# Shaping a minibinder against an archaeal Fido protein

The starting design is a 78-residue minibinder with four helices. It sits on an archaeal Fido domain-containing protein, whose sequence here may cover just one domain.

Target: MRKEEVESLKKTIIDIHKFIIYNYGGEQGIRDEGGLYYFTYRLISHLYKTKDPFEIGAFVLKDLAQNHYFIDGNKRIAYMTTIFILYIKGHFLGLKYKDVVNFITQIADAKIRLYKIKKWLEEEAKIIKR

Starting binder: MSSAIALIFMFLADRAPPDFTPEQRARRRAERRRLLREVLGEDVDLDAAEEAMEELQENPEEASDEAVALHDRLRRLA

Binder helix 1 lies across a hydrophobic patch formed by target I16, F19, M80, I83, F84 and Y87. Helices 3 and 4 and their connecting loop meet target Y87, F92 and K126 to R130, while binder R28 in helix 2 hydrogen-bonds to target N23.

All structures and changes in binding described here come from computation, and none has been measured. Each design adds mutations to the running best, initially the starting binder, and is compared with it.

## Design 1

What do A6D, A13G, R15A and R75E do together?

Result: The modelled interface deteriorates. In helix 1, binder G13 and A15 only graze target M80 and K96, where their predecessors packed. In helix 4, E75 loses arginine's hydrogen bond to the target I88 backbone. These losses plausibly outweigh removing a positive charge near target R130. Binder position 6 makes no lasting contact either way.

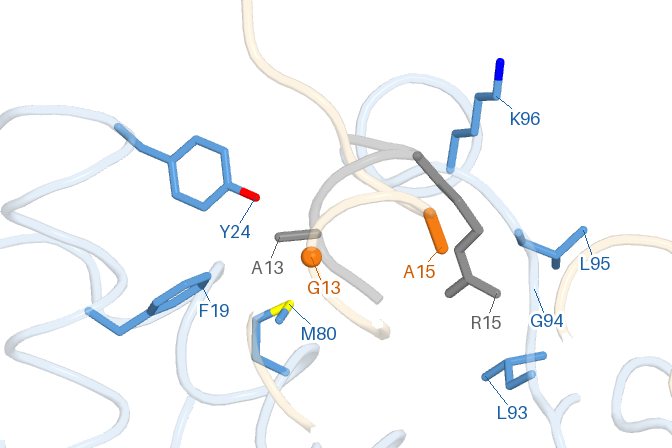
R15A and A13G near target M80, G94 and K96, with old side chains gray, new ones orange and target residues blue. The close-ups each come from a single predicted structure, whose polar contacts are dashed; only those that persist from model to model count as bonds in the text.

## Design 2

How does the binder respond to L12A and H71Q?

Result: It is a far poorer predicted binder, with no reliable placement on the target. Binder L12 had packed against target I83, Y87 and F92, and H71 against Y87 and I128. Removing a branched hydrophobe and a ring may strip support from around target Y87.

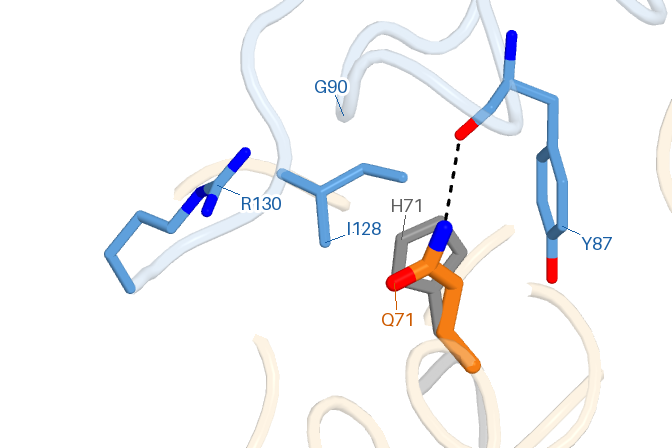
H71Q beside target Y87, G90 and I128.

## Design 3

What about F11Y, R32K, Q57V and H71Y?

Result: This design is inferior by the score. Binder Y71 adds a hydrogen bond to the target G90 backbone, but R75 loses its bond to target I88, and L56 leaves target I128. Binder V57 still touches target F92, while Y11 and K32 make no lasting contact. The mixed changes single out no cause.

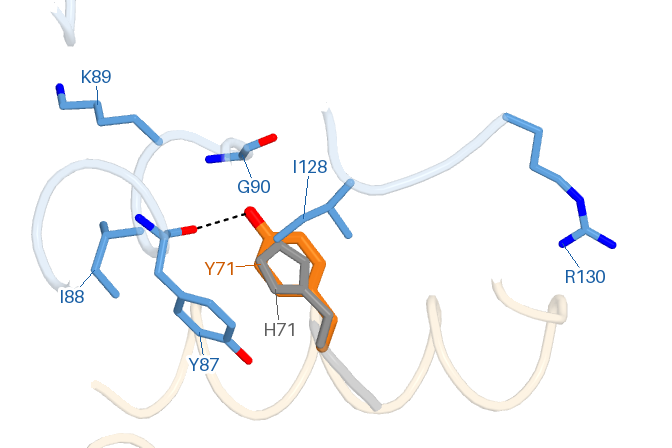
H71Y beside target Y87, G90 and I128.

## Design 4

What follows from L56F and R75L?

Result: The pair is predicted to impair binding severely, and the complex cannot be placed with confidence. Leucine at binder position 75 cannot supply arginine's hydrogen bond to the target I88 backbone, and phenylalanine may be too bulky where binder L56 met target I128.

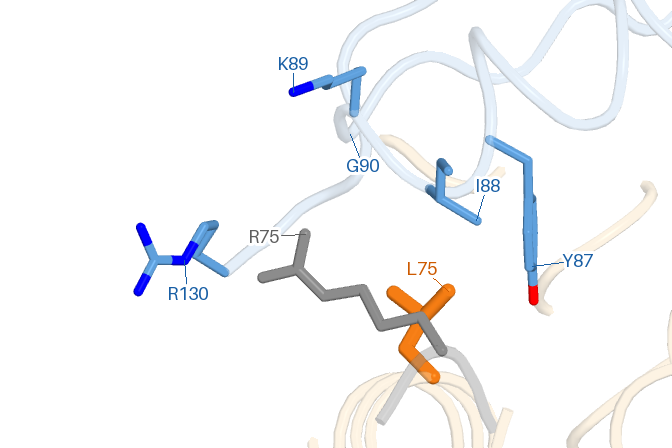
R75L near target I88 and R130.

## Design 5

How do F9L, Q57V, H71Y and R75K fare?

Result: The modelled interface improves greatly, and all four carry forward in the new running best. Binder Y71 packs on target Y87, G90, F92 and I128, hydrogen-bonding to the Y87 and G90 backbones. Binder K75 keeps the bond to target I88 without arginine's close approach to target R130, perhaps easing repulsion.

Binder L9 keeps target I16 and F19 but releases M80 and F84, and V57 leaves target F92. Since Q57V and H71Y also appear in design 3, they do not guarantee a gain.

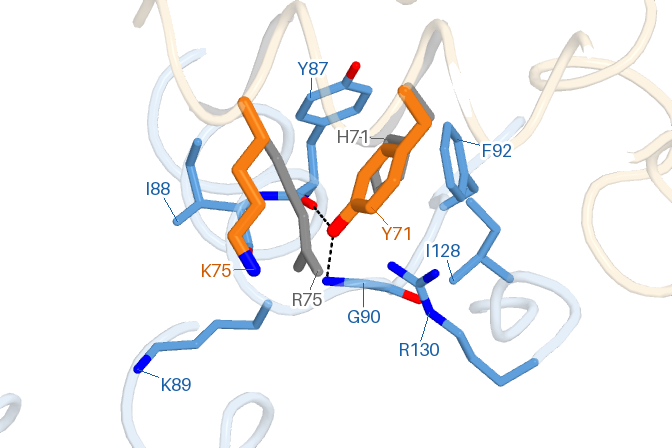
H71Y and R75K near target Y87, I88, G90 and R130.

## Design 6

What happens with R28P and V68T?

Result: Predicted binding falls sharply. Binder P28 loses arginine's contact with target N23, and proline may distort helix 2. In helix 4, the more polar T68 gives up valine's packing on target I128 and merely brushes K129 and R130.

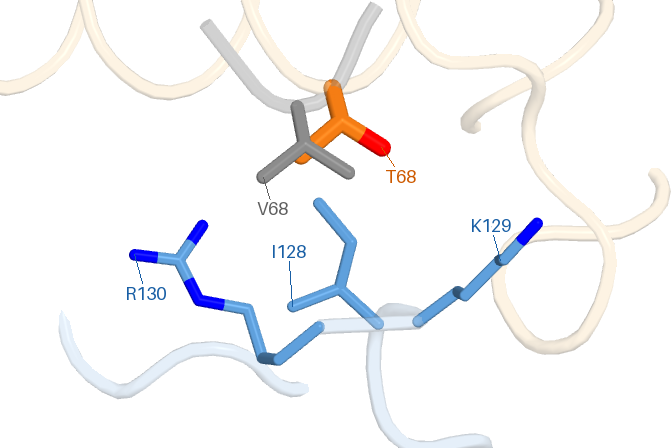
V68T beside target I128, K129 and R130.

## Design 7

What do R28Q and L56F bring?

Result: By the score, the design is far inferior. Binder Q28 no longer contacts target N23. Binder F56 packs on target I128 instead of F92, while P60, E61 and V68 each lose a contact along target K126 to I128. The ring may displace its neighbours, though its effect is not isolated.

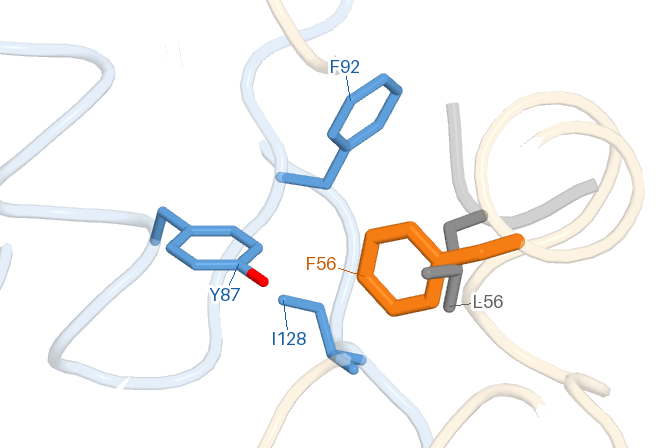
L56F near target Y87, F92 and I128.

## Design 8

How does the interface take L12F, L56I, P60Y and L74F?

Result: It deteriorates badly in the model. Binder F12 loses target I83, and I56 shifts from target F92 to I128, although F74 gains packing on target Y87. Binder Y60 lacks proline's backbone hydrogen bond with target K129, and E61 lets go of target K126 and I127. The loop may depend on proline's rigidity.

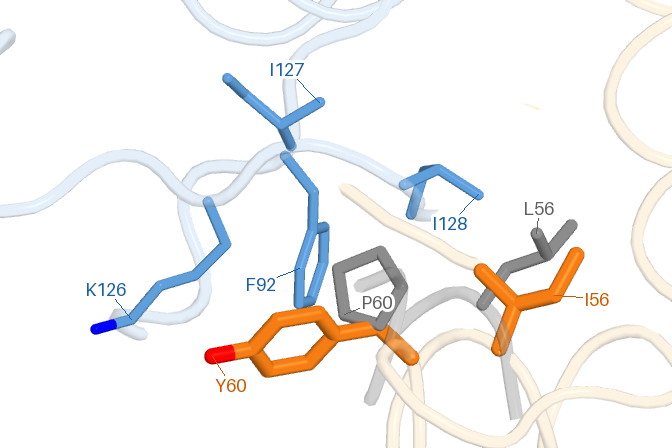
P60Y and L56I near target F92, K126 and I128.

## Design 9

What comes of E61D and A78P?

Result: This is a much poorer predicted binder. The shorter binder D61 keeps its backbone hydrogen bond with target I127 but no longer packs on it or on K126. At the binder's end, P78 loses alanine's contact with target F84. Lost packing may contribute, despite new contacts elsewhere.

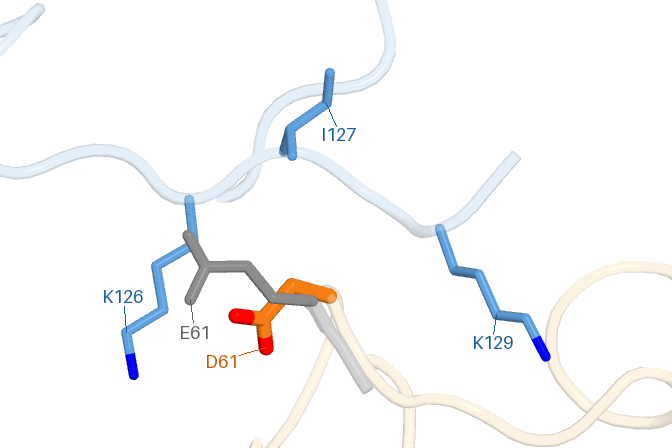
E61D beside target K126, I127 and K129.

## Design 10

What is the effect of M1I and R28S?

Result: They are predicted to impair binding. Binder I1 still packs on target D15, I16 and F19 but loses the backbone hydrogen bond to D15. Binder S28 loses target N23, as proline and glutamine did, suggesting that arginine's reach matters.

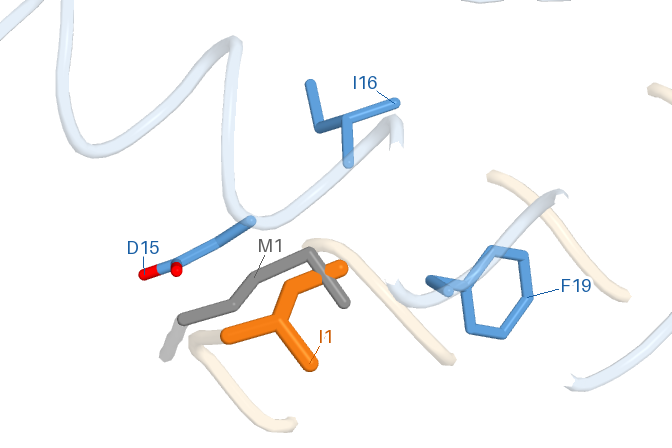
M1I beside target D15, I16 and F19.

## Design 11

Where do P17M and L74T lead?

Result: The design is superior by the score and becomes the running best, keeping both mutations. In the loop after helix 1, binder P17 had no lasting contact, whereas M17 packs on target Y24, R76, M80 and Y97. Its flexible hydrophobic chain appears to fill unused space, and neighbouring A16 gains a backbone hydrogen bond with target Y97. Binder T74 hydrogen-bonds to target Y87, which leucine only grazed. Either mutation, or both, could explain the gain.

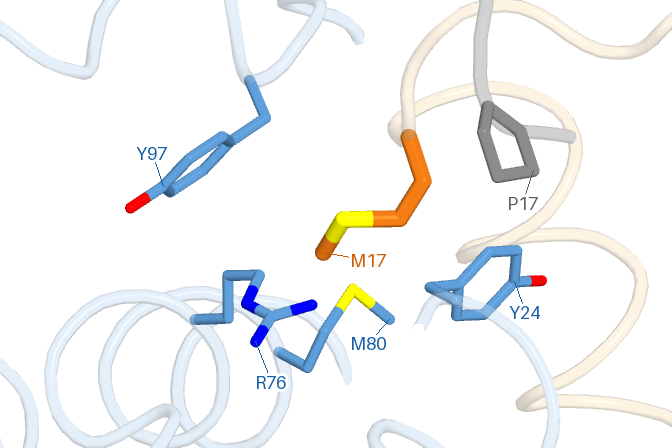
P17M among target Y24, R76, M80 and Y97, with the old binder laid onto the new pose.

## Design 12

What results from L12M, A13Y, F20W and Y71H?

Result: The modelled interface deteriorates. Binder M12 and Y13 touch more of the target, and W20 keeps phenylalanine's contact with target Y24. However, binder H71 retains a hydrogen bond only to target Y87, losing those to I88 and G90, and M1 leaves target D15. The extra packing apparently does not compensate.

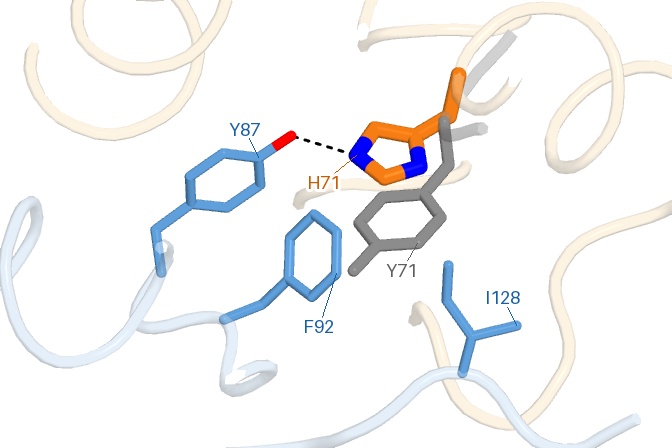
Y71H near target Y87, F92 and I128, with the old binder laid onto the new pose.

## Design 13

How do R15Y and A26E compare?

Result: Predicted binding is essentially unchanged, so the running best stands. Binder Y15 keeps a hydrogen bond to the target G94 backbone and adds packing on F92, G94 and K96. Binder D14 and R28 each lose a hydrogen bond to target Y24, perhaps cancelling the benefit. Binder position 26 stays off the interface.

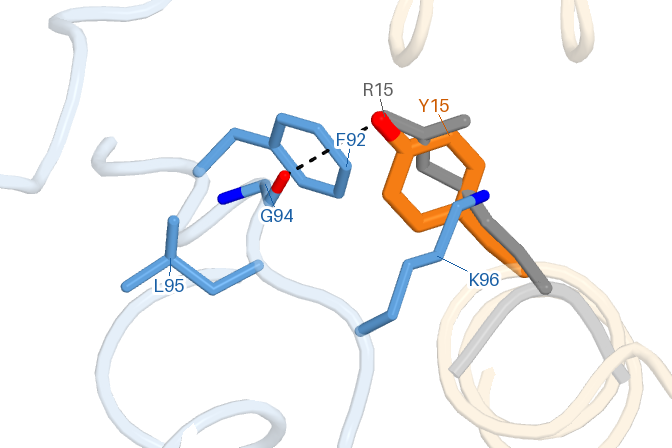
R15Y beside target F92, G94 and K96.

## Design 14

What changes with L12Y and A13Q?

Result: The pair makes a poorer predicted binder. Binder Y12 adds target F92, and Q13 meets target Y24 and M80 as alanine did. Yet binder I8 and L9 both lose target F84, suggesting that the larger side chains shift helix 1.

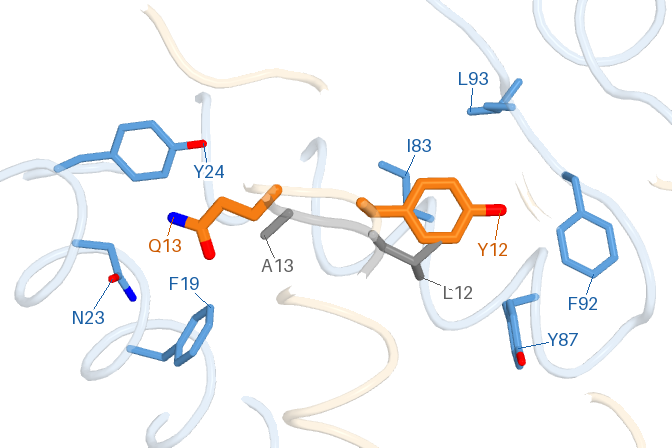
L12Y and A13Q near target Y24, I83, Y87 and F92.

## Design 15

What do L7V, L9F, A13L and M17F produce?

Result: The model predicts greatly impaired binding. Binder F17 leaves target Y24, M80 and Y97, keeping R76 and turning to target K75, Y79 and V101. Binder F9 and L13 both press on target M80, so crowding may displace the ring from methionine's site. Binder M1 also loses target D15, while position 7 stays uninvolved.

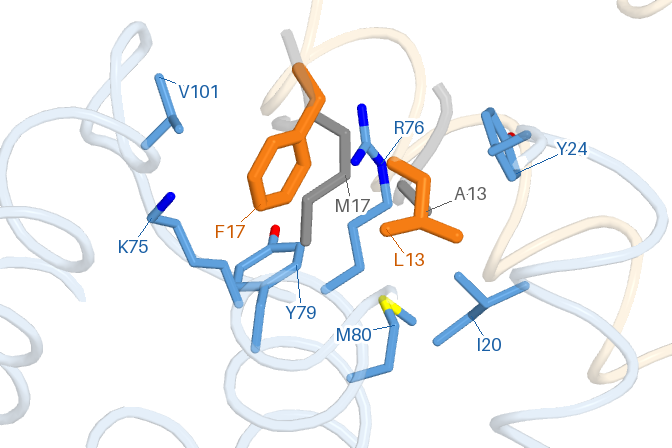
M17F and A13L near target Y24, R76, Y79 and M80, with the old binder laid onto the new pose.

## Design 16

How do A13F and F20T play out?

Result: The design is inferior by the score. Binder F13 adds target F19 and I20 to alanine's contacts, but T20 loses phenylalanine's packing on target Y24, and R28 loses its hydrogen bond to that residue. Weaker support around target Y24 may be the cost.

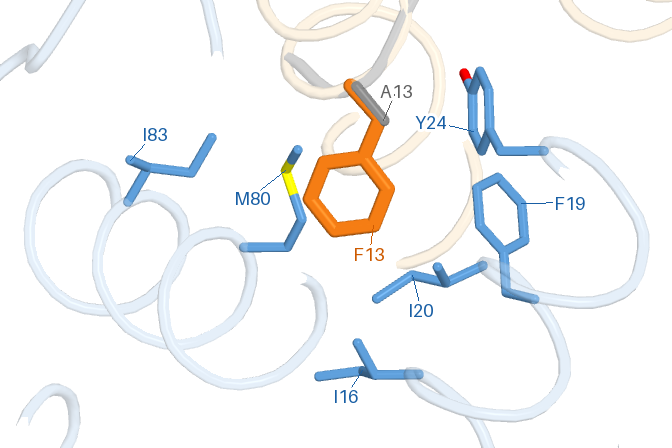
A13F among target F19, I20, Y24 and M80.

## The overall best

Design 11 is the overall best, a far better predicted binder than the start, with a confidently modelled interface. It carries F9L, P17M, Q57V, H71Y, L74T and R75K.

Final binder: MSSAIALILMFLADRAMPDFTPEQRARRRAERRRLLREVLGEDVDLDAAEEAMEELVENPEEASDEAVALYDRTKRLA

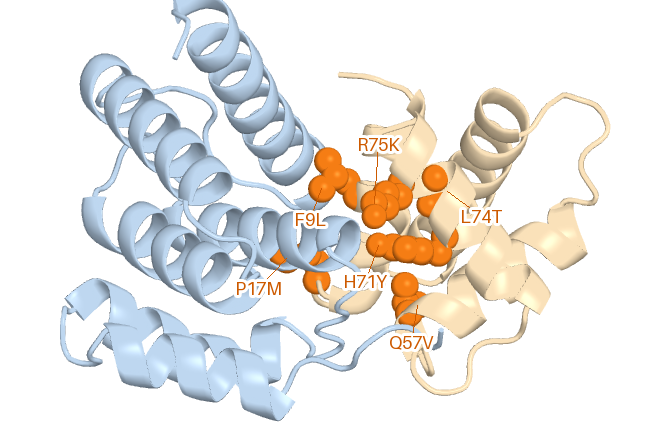
The whole final complex, with the target pale blue, the binder pale orange and side chains that differ from the start as orange spheres.

## What this target wants

Because no mutation is tested alone, these preferences are inferences from combinations.

Along binder helix 1, the predictions favor aliphatic side chains: I5, I8, L9 and L12 cover target I16, F19, I83, F84 and Y87, while M1 meets target D15. Alanine suits binder position 13, where every replacement belongs to a poorer design, even when it adds contacts. Around target Y24, they favor a flexible hydrophobe at binder position 17, an aromatic at 20 and arginine at 28. Binder position 15 appears to accept arginine or tyrosine.

Around target Y87 to G90, the predictions favor hydrogen-bonding side chains: binder Y71, whose ring also packs, T74 and K75. Binder L56, P60, E61 and V68 hold target F92 and K126 to K129, and D72 forms a salt bridge with target R130.

The predictions argue against extra bulk at binder positions 12, 13 and 56, against trimming L12, R28 or E61, and against replacing P60 or giving up hydrogen bonds to the target backbone around I88.